The target is a TonB family protein from a Bacteroidales bacterium.

Target sequence: MFKKGLVVIIVGLLFNCGKDTWAQKLDTNYKSMNYPTKQISASYKGGMGAMILFIDENLQLPKKRGLKATILINININEEGSITNINILSGINKEVDKAIIEVIQKMPKWNPATVNGVAIPSEQVIGYNISY

Starting binder sequence: SEFLKRILRGGASFNFLERLPDRKPRLLISVRREGGRLVLEIEKADEGGRYVYVVSNLEELEEAARRLRSIDFTDEQREIIEEFLDAIEELLQ

A model of the two together, with the target as the first chain:
């Protein structure tokens, strides 16, 4: 009798559209934080999943050309979580670069970086891999 | 790649976001600090796989690498992940 042998465990079927993203297989050696904190990096609110959804919803790319490339973007985030500078480290072309910069400019405030609980300015790099 | 190694050496966090045409799993990778620890997070966004490891020393990195190699990433995804593992290894040395 195959009580659970026929159940392919559909881990990750619990989607919440537009929120957290994936009921998921989780593999981790990461434990929740009761750890004295020294440094915490800035983060996009909702994590990488929320970030890519924001980009998907707001990005208008130029006419399709079979593009396959990665843009590298440095952003500066101040103590309030606001983006204060956007610098292309490695671009693709003028139109795509401009489109992506405009999306980043629309981002809501980030969680700022902290050192021992005190917010500090910091840098984040976004590598956005495009294939269209 | 050289950019990744330089960025991590300078202390910045890195977020790799992959946009693929329709229906393919998207690869998301973050390297950041949290509680003074270096954390590697990898997500197969469309399939709901999430893999989060502390990689603050070579022993932890090797364990994360072993676990990641058992996961059914595509060849292209593995190539990207290995670049991150290599960059973190260099940072830890």
């Amino acid at each position: 009798m195959f009580k659970k042998g026929l159940v392919v465990i559909i881990v990750g079927l619990l989607f919440n559209c537009g929120k957290d993203t994936w009921a998921q297989k989780l593999d981790t050696n990461y434990k929740s934080m009761n750890y004295p904190t020294k440094q915490i990096s800035a983060s996009y609110k909702g994590g990488m999943g929320a970030m890519i959804l924001f980009i998907d919803e707001n990005l208008q790319l130029p006419k399709k050309r079979g593009l396959k490339a990665t843009i590298l973007i440095n952003i500066n985030i101040n103590e309030e979580g606001s983006i204060t500078n956007i610098n292309i480290l490695s671009g693709i072309n003028k139109e795509v670069d401009k489109a992506i910069i405009e999306v980043i400019q629309k981002m809501p405030k980030w969680n700022p970086a902290t050192v021992n609980g005190v917010a500090i300015p910091s840098e984040q790099v976004i590598g956005y891999n495009i294939s269209y | 790649s050289e950019f990744l190694k330089r960025i991590l050496r300078g202390g910045a966090s890195f977020n790799f976001l992959e946009r693929l045409p329709d229906r393919k799993p998207r690869l998301l990778i973050s390297v950041r600090r949290e509680g003074g620890r270096l954390v590697l997070e990898i997500e197969k966004a469309d399939e709901g796989g999430r893999y989060v490891y502390v990689v603050s020393n070579l022993e932890e990195l090797e364990e994360a690498a072993r676990r990641l190699r058992s996961i059914d990433f595509t060849d292209e995804q593995r190539e990207i992940i290995e670049e991150f593992l290599d960059a973190i290894e260099e940072l830890l040395q």

Nothing here is measured: all structures and effects on binding are computed predictions.

## Mutant 1

The first mutant carries L28->R, V52->I and E76->D, and is predicted to bind far more loosely than the starting design, which remains the running best. Originally, binder L28 rests against target M48 and I52, binder V52 pairs its backbone with target D27 and N29, and binder E76 grazes target K68. The mutant cannot be placed reliably, although arginine plausibly suits that nonpolar patch poorly.

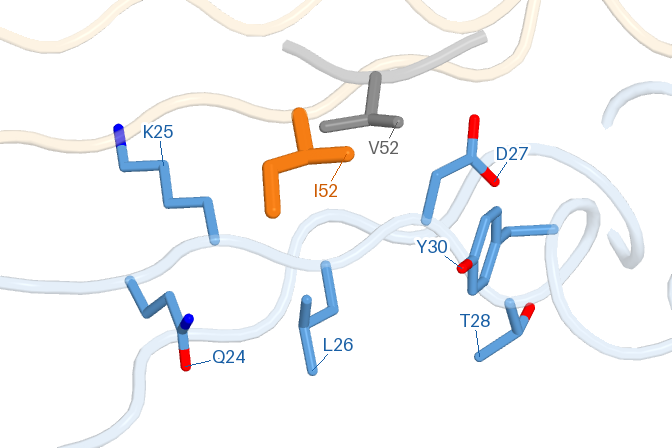
Binder V52->I near target D27, T28 and Y30, with the old side chain gray, the new one orange and target residues blue. Only one of the repeated predictions is pictured each time, with dashes for its possible hydrogen bonds; the discussion ignores those that don't recur across predictions.

## Mutant 2

Per the model, R37->Y, V39->E and R50->H together impair recognition of the target, and they are dropped. Binder Y37 keeps the contact with target Y35, but binder E39 loses valine's packing against target Y30, perhaps because a carboxylate suits the ring less well. In a shifted pose, binder H50 also gives up backbone hydrogen bonds to target K25 and D27.

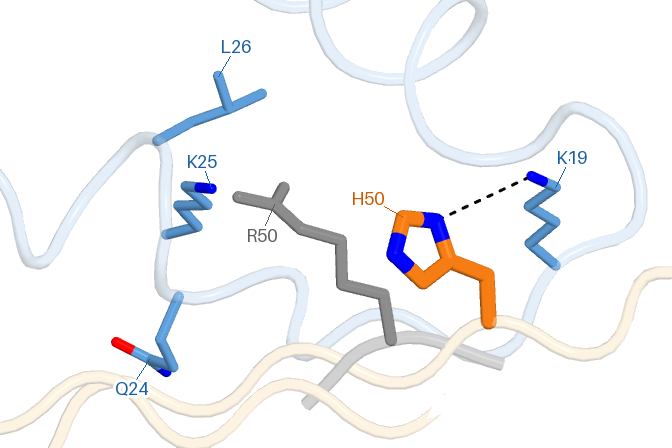
Binder R50->H near target Q24, K25 and L26.

## Mutant 3

For E41->I, A45->W and V54->T, the computed verdict is strongly detrimental, so none is kept. In the running best, binder E41 lies against target M48, binder A45 skims target W22, and binder V54 contacts target N29 and Y30. No dependable complex emerges to show which change matters.

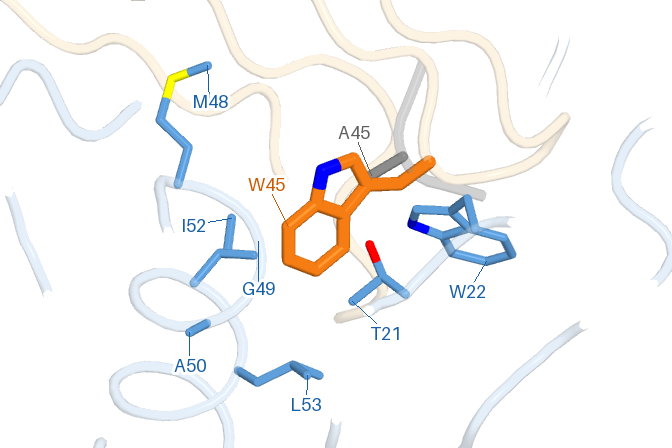
Binder A45->W overlaid on the earlier pose, near target W22, M48 and I52.

## Mutant 4

The E34->W, G48->A and Y51->D mutations compromise predicted affinity and are discarded. Binder W34 trades glutamate's hydrogen bond to target Y30 for packing against target I40 and a backbone bond to target Q39. The binder shifts, and its positions 48 and 51 release target K25 and D27, losses that may outweigh the new contacts.

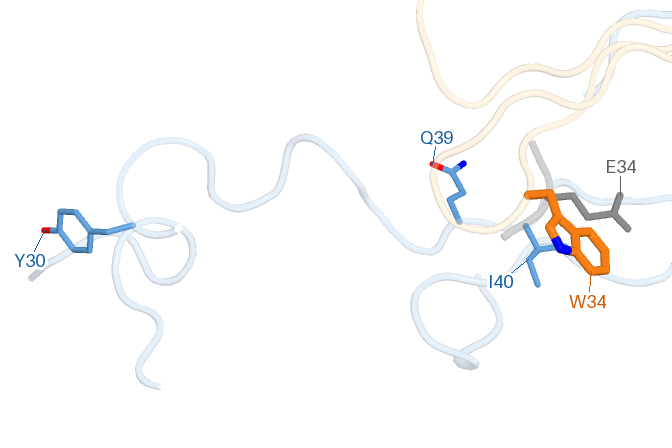
Binder E34->W near target Y30, Q39 and I40.

## Mutant 5

With E18->T, R33->Q and E34->S, the binder is modelled as much looser than the running best, which stands. Beforehand, binder E18 and E34 hydrogen-bond to target N129 and Y30, respectively, and binder R33 pairs its backbone with target S41. The mutant's placement is too uncertain to tell which bonds survive.

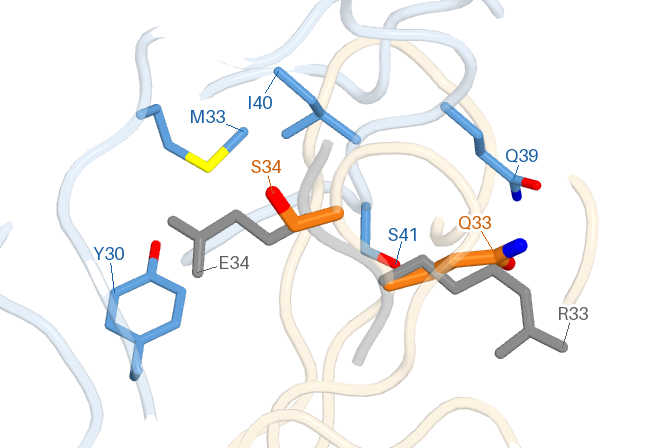
Binder E34->S and R33->Q overlaid on the earlier pose, near target Y30, Q39 and S41.

## Mutant 6

According to the model, E18->L with G35->K severely impairs recognition, and the pair is rejected. Leucine cannot make the side-chain hydrogen bond from binder E18 to target N129. Binder G35 bonds to the backbone of target Q39 from a loop that may need glycine's flexibility, though no credible pose is available to confirm this.

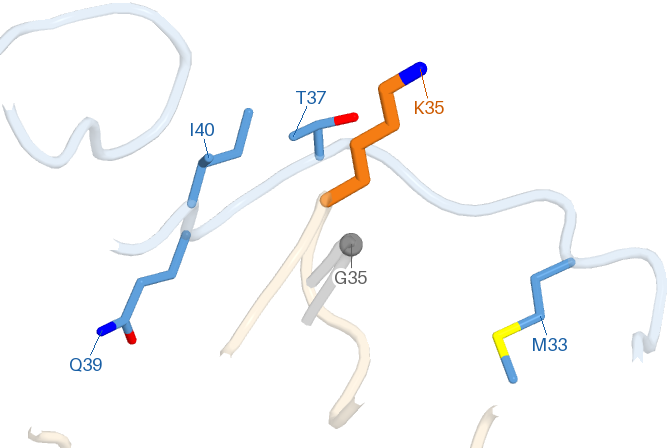
Binder G35->K near target T37, Q39 and I40.

## Mutant 7

The prediction for I7->A, R19->L and R50->G is highly detrimental, leaving the running best unchanged. The mutations shorten binder I7, which touches target V125, remove the charge pairing binder R19 with target D56, and put flexible glycine in a strand bonded to target K25 and D27. With no reliable pose, the cause stays unresolved.

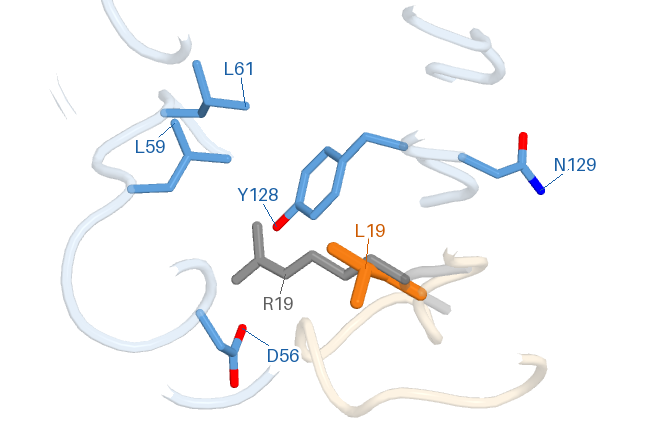
Binder R19->L near target D56, Y128 and N129.

## Mutant 8

The F3->I and L20->R mutations boost predicted affinity, and both enter the running best. In the binder's first helix, I3 retains contact with target L72 but lacks phenylalanine's reach to target L89 and S90. Binder loop residue 20 only brushes target S131 before and after. These contacts do not explain the gain.

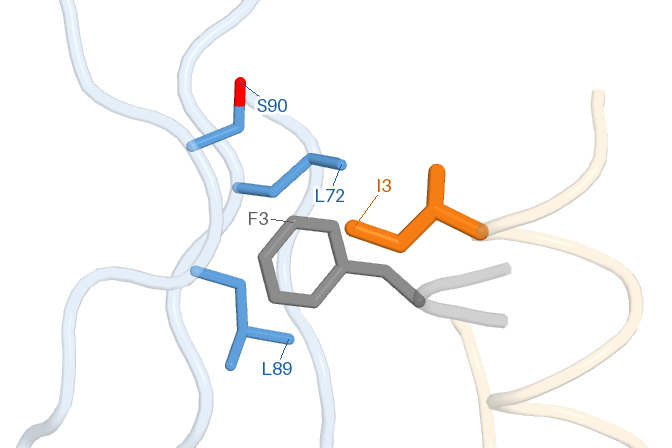
Binder F3->I near target L72, L89 and S90.

## Mutant 9

Combining S13->Q, R19->F and S30->M gives a binder expected to be far looser than the running best, which is retained. Binder Q13 loses serine's hydrogen bond to target S41, while binder M30 still meets target M48. Binder F19 adds packing against target I130 but forfeits the hydrogen bond to target Y128 and the salt bridge to target D56. A nonpolar ring beside that carboxylate may be costly.

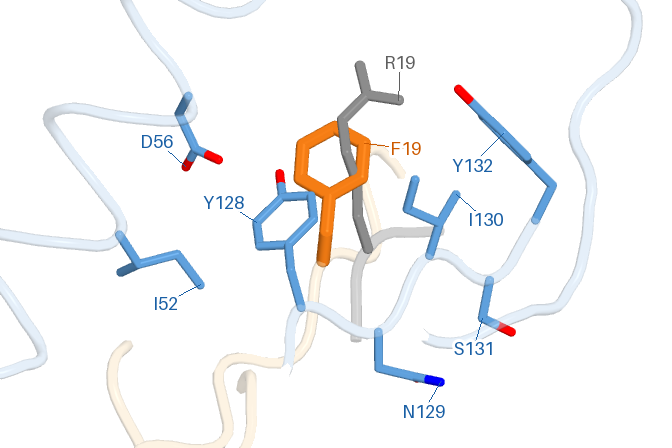
Binder R19->F near target D56, Y128 and I130.

## Mutant 10

In the model, R20->K with L28->M greatly impairs recognition, so neither is adopted. Binder residue 20 stays marginal at target S131. Binder M28 contacts target M48 and G49 instead of M48 and I52, and binder N15 loses one hydrogen bond to target V125. Branched leucine may fit this helix surface better than flexible methionine.

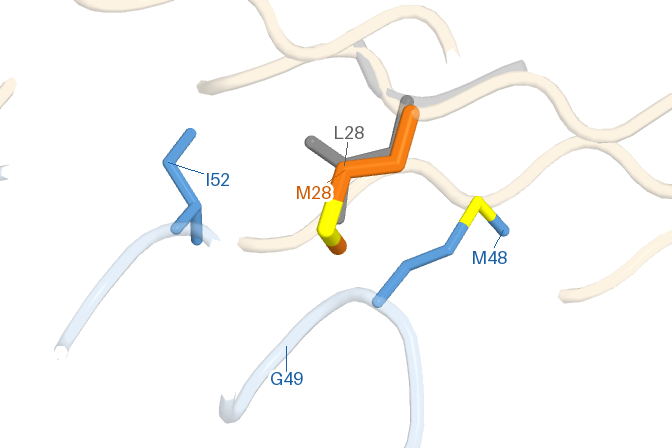
Binder L28->M near target M48, G49 and I52.

## Mutant 11

For N15->I, R19->N and I29->V, the computed verdict is beneficial, and all three join the running best. Binder I15 keeps its backbone pairing with target V125 and G127 and its contact with target M51. It exchanges a hydrogen bond to target Q124 for packing against target M48, W110 and Q124, suggesting that a nonpolar side chain fills this site better.

Binder N19 loses the salt bridge to target D56, but preserves the hydrogen bond to target Y128 and adds backbone pairing with target S131. Binder residue 29 hardly reaches target M48 in either form. The individual contributions are not isolated.

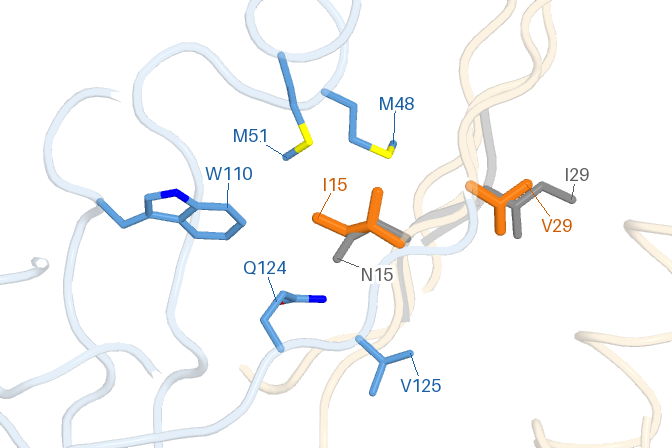
Binder N15->I and I29->V near target M48, M51, W110 and Q124.

## Mutant 12

The G35->F and E43->R mutations sharply compromise predicted affinity and are set aside. Binder F35 replaces a backbone bond to target Q39 with packing against target Y35 and K38, and binder R43 leaves target M48 for a salt bridge to target D20. These gains may come at the expense of the first strand, where binder F14 and I15 lose target G127 and W110, respectively.

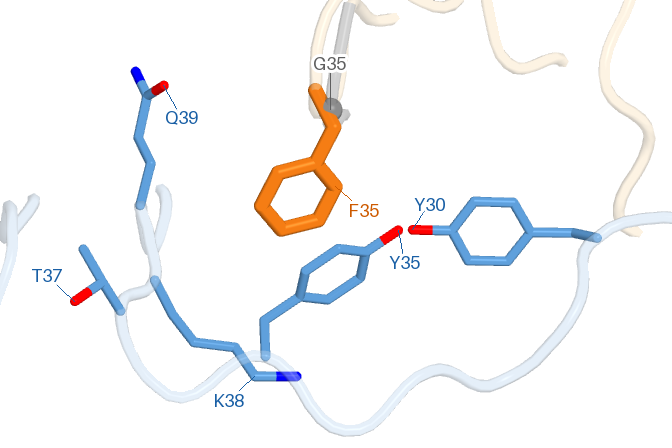
Binder G35->F near target Y35, K38 and Q39, with the old binder overlaid on the new pose.

## Mutant 13

The mutant bearing E18->L, L28->G and R37->H is predicted to bind far more loosely than the running best and is not kept. Binder L18 gains packing against target N129, but binder G28 scarcely reaches target M48 and I52, and binder H37 loses a faint contact with target Y35. The pose moves, breaking the pairing of binder R33 with target S41. Removing leucine 28 plausibly leaves a gap against the target helix.

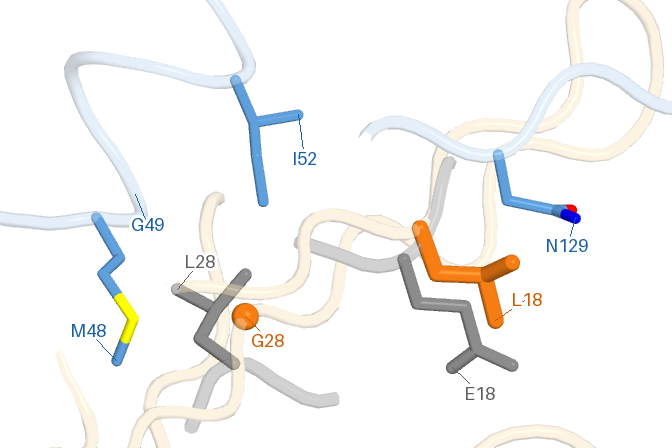
Binder L28->G and E18->L near target M48, I52 and N129.

## Mutant 14

Per the model, L28->G with G36->D strongly impairs recognition, and both are dropped. Binder position 28 again loses most of its contact with target M48 and I52, while binder D36 lacks glycine's backbone bond to target Q39. The binder repositions, separating its I3 from target L72 and its I15 from target W110. Either mutation could be responsible.

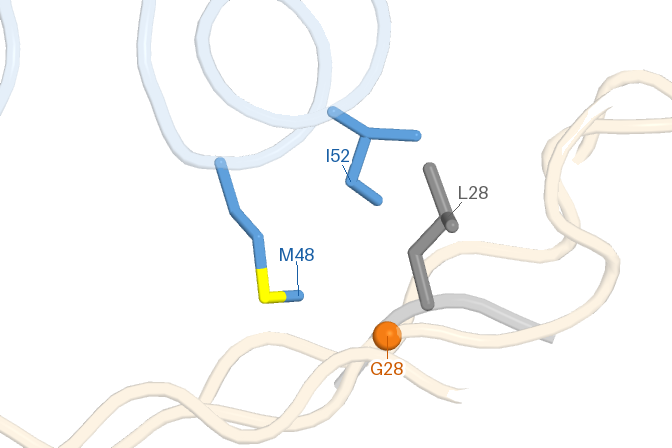
Binder L28->G near target M48 and I52, with the old binder overlaid on the new pose.

## Mutant 15

The modelled effect of L17->M, E18->K and E34->G is very detrimental, so the running best holds. There, binder L17 nestles against target M51, I52 and Y128, binder E18 is peripheral, and binder E34 hydrogen-bonds to target Y30. Disturbed packing or the loss of that bond could matter, but the mutant yields no trustworthy pose.

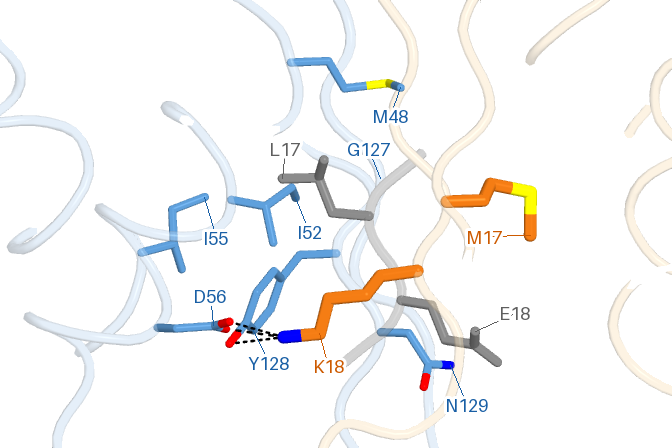
Binder L17->M and E18->K near target I52, Y128 and N129.

## Mutant 16

The E41->S and V52->I mutations heavily compromise expected affinity and are rejected. Before mutation, binder E41 leans on target M48, and binder V52 contacts target T28 and Y30. Serine may be too short, or isoleucine too bulky. As with mutant 1, which shares V52->I, the complex is uncertain and the mutation is not tested alone.

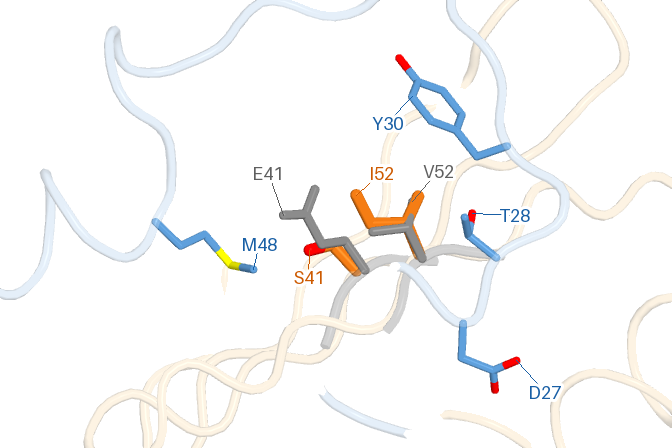
Binder V52->I and E41->S overlaid on the earlier pose, near target T28, Y30 and M48.

## Mutant 17

Pairing E18->L with L28->G gives a binder computed to be much looser than the running best, so neither is carried forward. Binder L18 meets target N129, binder G28 largely vacates target M48 and I52, and the pose shifts. This reproduces the decline of mutant 13 without R37->H. Lost packing at position 28 is the likelier cause, though E18->L may contribute.

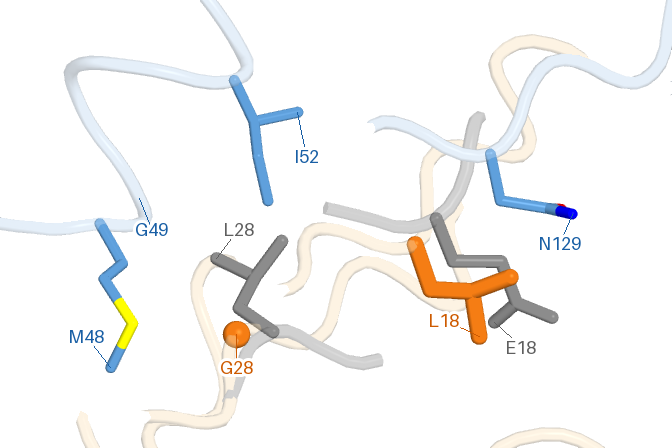
Binder L28->G and E18->L near target M48, G49, I52 and N129.

## Final design and target preferences

The best design is mutant 11, which carries F3->I, N15->I, R19->N, L20->R and I29->V. It is predicted to bind far better than the start, with a confidently modelled interface.

Final binder sequence: SEILKRILRGGASFIFLENRPDRKPRLLVSVRREGGRLVLEIEKADEGGRYVYVVSNLEELEEAARRLRSIDFTDEQREIIEEFLDAIEELLQ

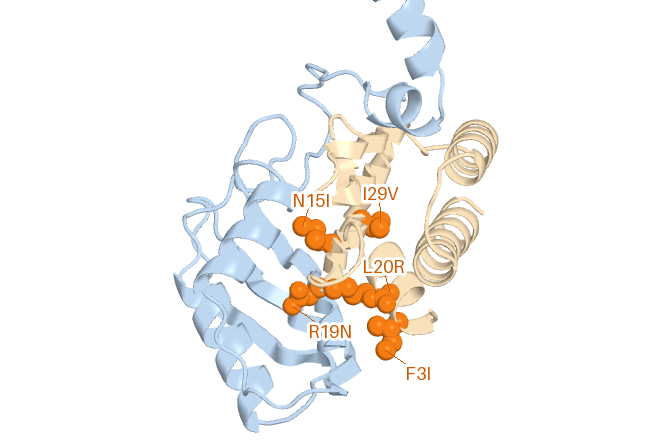
The final complex, with the target pale blue, the binder pale orange and side chains that differ from the start as orange spheres.

The predictions favor a binder whose residues 13 to 19 pair their backbone with target V125 to S131. Branched nonpolar side chains at binder I15, L17 and L28 cover target M48, M51 and I52, with I15 also reaching target W110. Binder I3, I7 and F14 cover target L72 and V125. At binder position 19, a polar side chain that hydrogen-bonds to target Y128 appears suitable, and a positive charge is dispensable.

The favored designs also keep binder R33, G35 and G36 along the backbone of target Q39 to S41, and surround target Y30 with hydrogen-bonding E34 and compact V39, V52 and V54 from the binder. The predictions argue against replacing binder L28 with glycine, methionine or arginine, substituting the loop glycines, or disturbing the contacts around target Y30. Because every mutant combines mutations, these preferences at single positions remain inferences.